Reading the interface of a minibinder for IF-2

The target is translation initiation factor IF-2 from the Patescibacteria group, possibly a single domain of it: MGSAEAIEASLAKIDTFGVKIKILYRGLGNVTEGDVTRAESSHAKLIAFTVNISPQAEELAREKQVEVKSYQIIYELLNDLKEEIQILVKPDIKRVDLGRIKVLAIFKTGKKDQIIGGQVTKGLIKPHSFVEVMREGEFIAQGQLTQLQSGRQDVDQVEAGNDCGLQYEGKPLIKVGDALEVYQEEKIYHKVK

The starting binder has 63 residues: MNYRVLELDIERNIAYAEDEDGNEYEATIELRGLSTAEAVARTLSIAERLGPSFVTPWRARRR

Structure prediction before any mutation:
């Protein structure tokens, strides 16, 4: 079994969380100018495993800005690839429900925001959260809670049963009586094995 | 803080009020279907409950 086949088998075992690895060409022997030209045309990295790079190929790679990496040990190759894949892996987004506000008053309606007074009916409301506006069980709009106040002060939270003021940023569609479902988003980062 | 009601538009759910310092404000609150006395009471209740929850600019009607 050749070393190229061993590298490909090891790559197949890596969980990349949706990042795709595409092997465009594989060759035998030392790296040639032809190999560099092929990598340049494909905008690909060139990996040399247990082979040398000819002086002409090395000079051409520098001139054409083709990245060439040499390895003698498969684990060093795989670790470098895992680190590069890790940079490309995107986190998953998880919704975290915080609470609900009943709209009691609208104090200002701008073009892209509203200033609202309400009562927290469920949970624990925090500033800088996302808001879904609900009317009679129907979704009306989505926006952000950018400022949260109680007692004429900015506060870090308001518990259920208490009144609050808030600045809503979004389409100005909120009406008195609406329910605001307040939530945040949590990023779940994946580690490449 | 004490408030007084300046004007009500019950059909449009709009209330106008003034605080002790002479600052005027406008709010949309639930007024339709209420008598004048009930609408005044609700407006004052909302002003007292929610007035302390806000920073400036709690700005008066401009028109």

The site consists of strands carrying L104 to K108, I115, G117, G118, Q147, Q149 and D163 to Q167, with R152 and V176 in loops. Residues numbered above 100 always belong to the target, and lower numbers to the binder. All structures and binding effects here are computed predictions, not laboratory measurements. Each mutant is compared with the parent sequence, the best design so far.

1. Problem: Loop residue E30 grazes V176, and helix residue A47 makes no steady contact. Is E30A+A47F predicted to bind better or worse than the parent sequence? Solution: Far better, and it becomes the parent. A30 still only grazes V176, while F47 packs against F107 and hydrogen-bonds to R152 through its backbone. Covering the aromatic F107 plausibly helps, though neither substitution is tested alone.

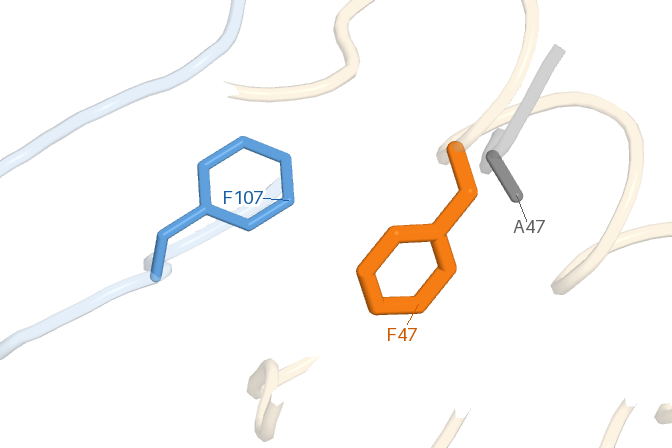
A47F beside target F107, with the old side chain in gray, the new one in orange and the target in blue. Here and below, any dashes link polar atoms that lie close in one sampled model; the description keeps to bonds found in a majority of the models.

2. Problem: Strand residue E26 brushes I106 and F107, while loop residue S53 hydrogen-bonds to Q149 and the R152 backbone. Does E26P+S53D compromise predicted recognition? Solution: Yes, severely. D53 gains a salt bridge with R152 but loses serine's hydrogen bonds. That trade may be costly, and proline may also disturb the binder's strand.

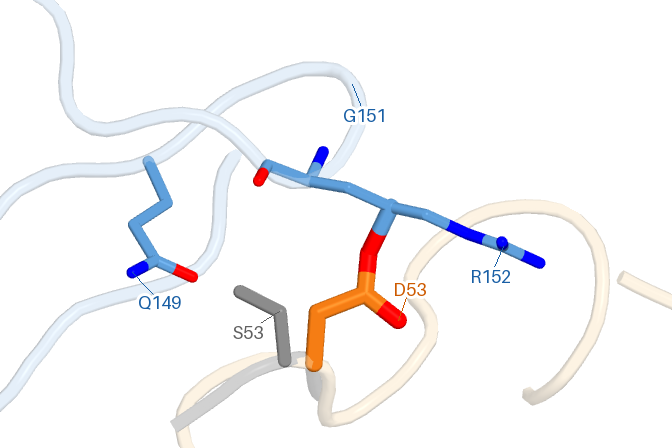
S53D with target Q149, G151 and R152.

3. Problem: Terminal M1 barely reaches R152, while helix residue L50 packs against L104, F107, G117 and D163. Does M1G+L50V do anything to predicted binding? Solution: Yes, it weakens it. G1 remains peripheral, and V50 picks up C164 but loses L104. Valine may be too short for this spot.

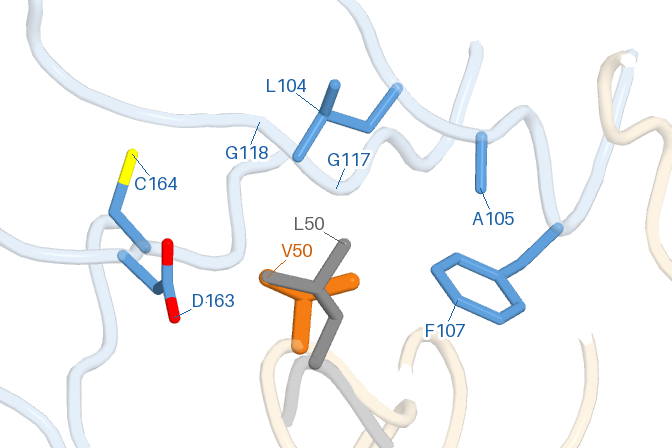
L50V among target L104, F107, G117 and D163.

4. Problem: F47 rests on F107, and loop residue F54 lies across I115, Q147, Q149 and L166. Should F47Y+F54N bind better or worse? Solution: Worse; predicted binding drops. Y47 keeps F107 but loses the backbone bond to R152, and N54 only skims Q149. Losing the broad phenyl surface at 54 is the likelier cause.

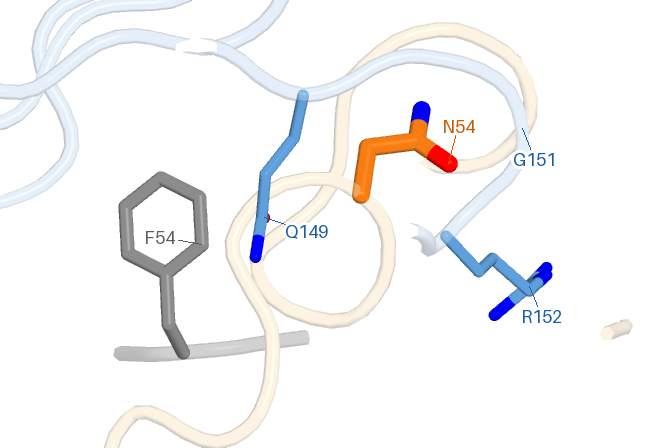
F54N near target Q149, G151 and R152, with the old binder overlaid on the new pose.

5. Problem: Helix residue R49 forms a salt bridge with D163, and the backbone of loop residue G51 bonds to R152. Does R49I+G51R compromise modelled recognition? Solution: Yes, badly. The pose shifts, with I49 against D163 and C164 and R51 against R152. New backbone bonds apparently fail to offset losing the salt bridge and placing one positive charge beside another.

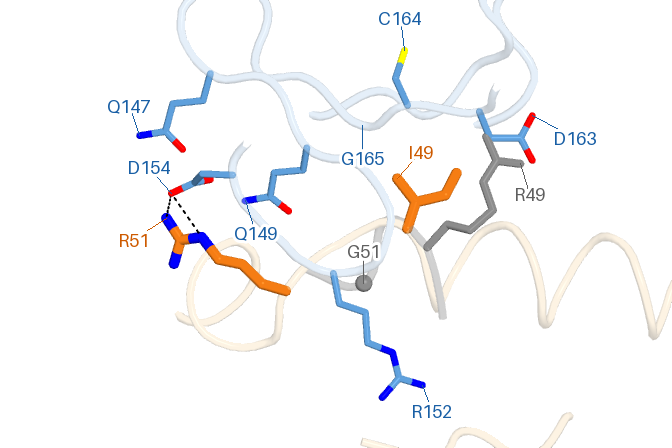
R49I+G51R near target Q149, R152 and D163, with the old binder overlaid on the new pose.

6. Problem: F47 packs against F107, and both F47 and G51 make backbone bonds to R152. Does F47V+G51V change predicted binding at all? Solution: Yes, it strengthens it, and this mutant becomes the parent. V47 has no steady contact, but V51 keeps its backbone bond and now covers F107, while P52 gains G165. Position 51 seems able to take over the packing role of 47.

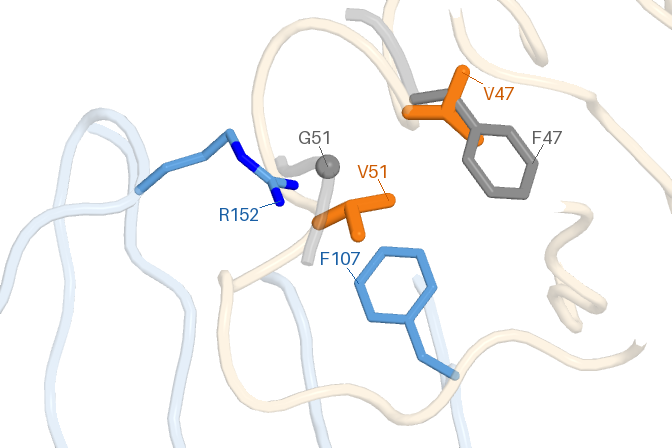
F47V+G51V with target F107 and R152.

7. Problem: R49 pairs with D163, and F54 covers I115, Q147, Q149, L166 and Q167. Is R49Y+F54T expected to bind better or worse? Solution: Far worse. The mutant has no reliable pose, so its contacts cannot be read. Removing a charge pair and a broad packing surface together probably explains this.

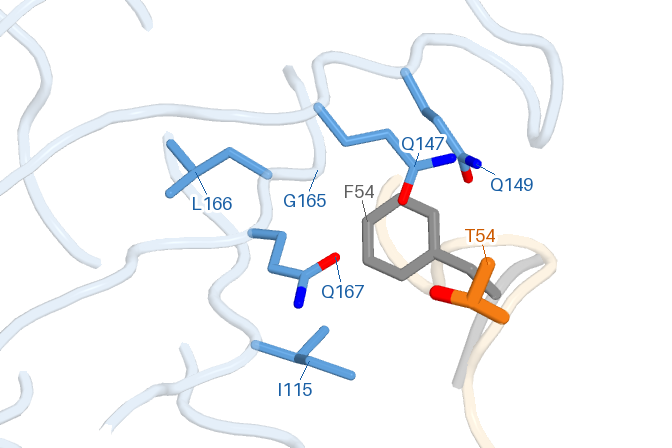
F54T with target I115, Q147, Q149 and L166.

8. Problem: Strand residue I29 lightly touches L104, A105 and V176. Does I29Y compromise predicted recognition? Solution: Yes, recognition suffers. Y29 touches the same residues just as lightly, and I46 gains contact with F107. These contacts do not explain the decline.

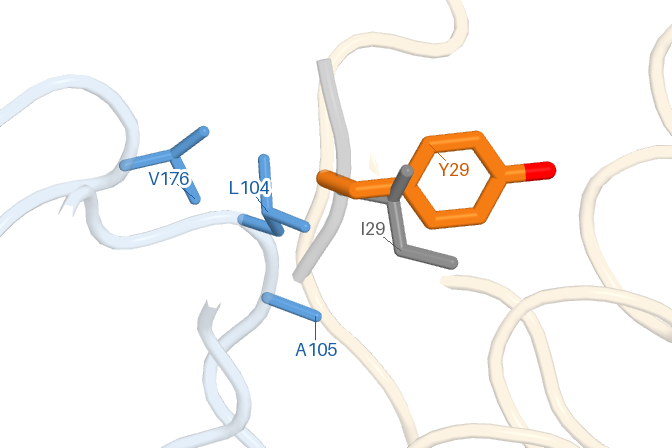
I29Y near target L104, A105 and V176.

9. Problem: Loop residue Y3 hydrogen-bonds to R152, and loop residue P52 sits against F107, I115 and G165. Does Y3Q+P52S affect computed binding? Solution: Yes, it weakens it greatly. The pose shifts, Q3 has no steady contact, and S52 trades packing for a backbone bond to R152. S53 also lets go of Q149. Proline's rigid, nonpolar ring may hold this loop in place, although losing Y3 could matter too.

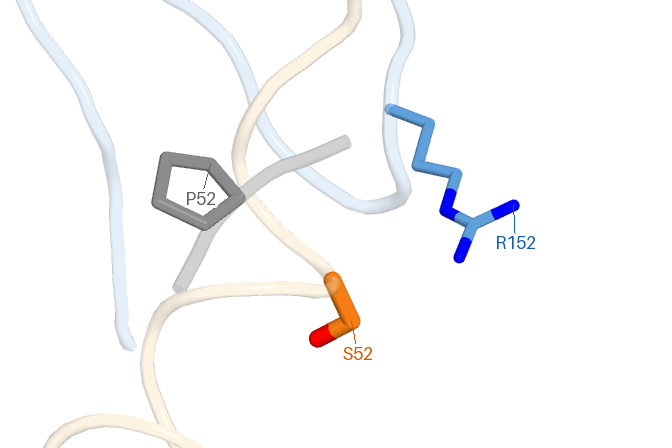
P52S beside target R152, with the old binder overlaid on the new pose.

10. Problem: Loop residue N2 has no steady contact, while L50 packs against L104, F107, G117 and D163. Should N2S+L50H bind better or worse? Solution: Worse, by prediction. S2 stays off the target. H50 hydrogen-bonds to D163 and the G118 backbone but loses L104, as valine does. Polar bonds seem a poor substitute for hydrophobic fit here.

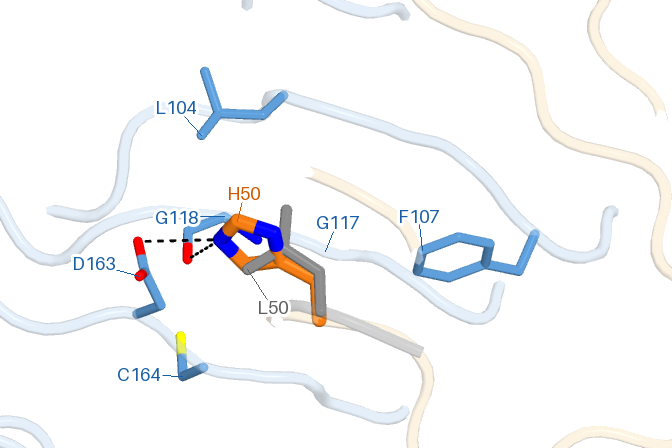
L50H among target L104, F107, G118 and D163.

11. Problem: Y3 bonds to R152, while S53 bonds to Q149 and lies against R152. Does Y3D+S53W compromise modelled recognition? Solution: Yes, sharply. The pose shifts and D3 has no steady contact. W53 packs against Q149 and R152 without serine's hydrogen bonds, and V51 leaves F107. Tryptophan may be too bulky, but its effect cannot be separated from the loss of Y3.

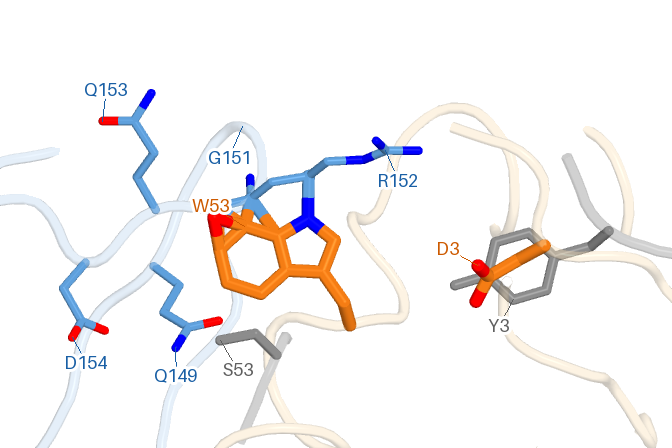
Y3D+S53W with target Q149, R152 and D154.

12. Problem: L50 contacts L104, F107, G117 and D163, while V51 covers F107 and bonds to R152. Does L50A+V51F do anything to predicted binding? Solution: Yes, it weakens it. A50 retains only G117 and adds a backbone bond to G165. F51 keeps F107 but loses R152. The loss of packing at 50 is the likely cost, so phenylalanine at 51 cannot be judged alone.

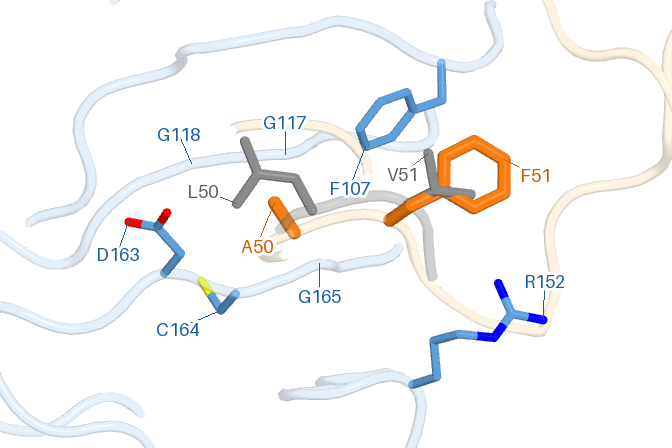
L50A+V51F with target F107, G117, R152 and G165.

13. Problem: V51 packs against F107, and its backbone bonds to R152. Is V51M predicted to bind better or worse? Solution: Better, and it becomes the parent. M51 keeps both interactions, and I46 joins it on F107. The longer, flexible side chain may fit the ring more closely. The I46 contact alone is an unlikely explanation, since I29Y also produces it.

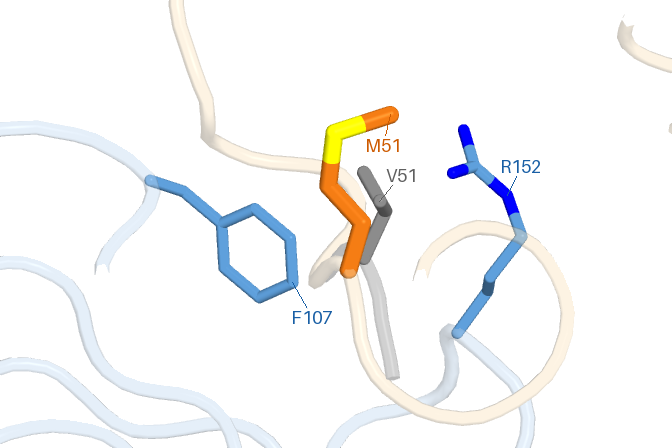
V51M with target F107 and R152.

14. Problem: L50 now contacts L104, F107, G117, G118 and D163. Does L50M compromise predicted recognition? Solution: No, recognition is essentially unaffected, and L50 stays. M50 keeps all these contacts, probably because it resembles leucine in size and hydrophobicity. M51 loses its backbone bond to R152 at little apparent cost.

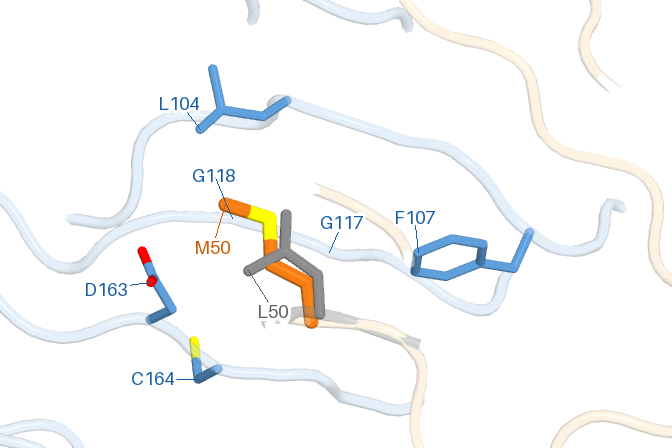
L50M among target L104, F107, G117, G118 and D163.

15. Problem: A30 grazes L104 and V176. Does A30V change computed binding at all? Solution: Not really, and A30 stays. V30 packs against V176, but this contact at the edge of the site seems to add little.

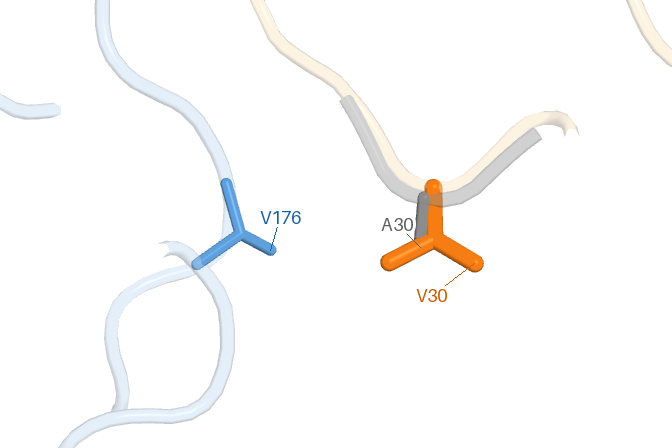
A30V beside target V176.

The best design is mutant 13, which carries E30A+A47V+G51M relative to the start. Its modelled interface is confident, and it is predicted to bind far better than the starting binder: MNYRVLELDIERNIAYAEDEDGNEYEATIALRGLSTAEAVARTLSIVERLMPSFVTPWRARRR

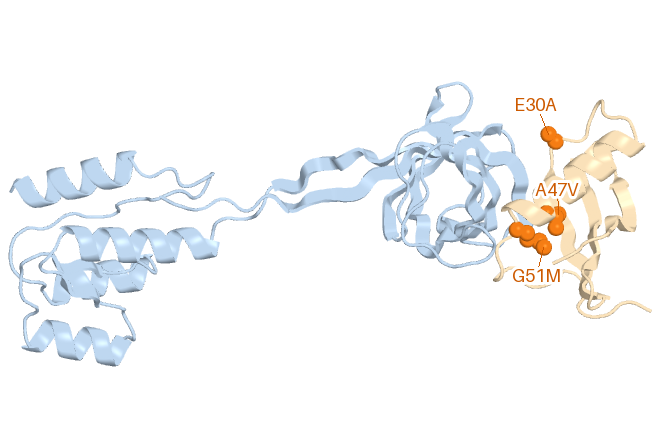
The final complex, with the target pale blue, the binder pale orange and the side chains that differ from the start as orange spheres.

The predictions favor a binder that surrounds target F107 with nonpolar side chains. A27, I46, L50, M51, P52 and V55 all contribute, while T28 pairs its backbone with I106. Position 50 is best served by leucine or methionine, which reach L104, and position 51 by methionine. Position 47 need not touch the target once 51 covers F107.

Around this center, the favored designs keep R49 for the salt bridge to D163, a rigid P52, a small S53 bonding to Q149, an aromatic F54 over I115 and L166, and Y3 bonding to R152. These preferences are less certain because they come from paired substitutions. The predictions argue against short or polar residues at 50, small polar residues at 54, tyrosine at 29, and trading established packing or charge pairs for new hydrogen bonds.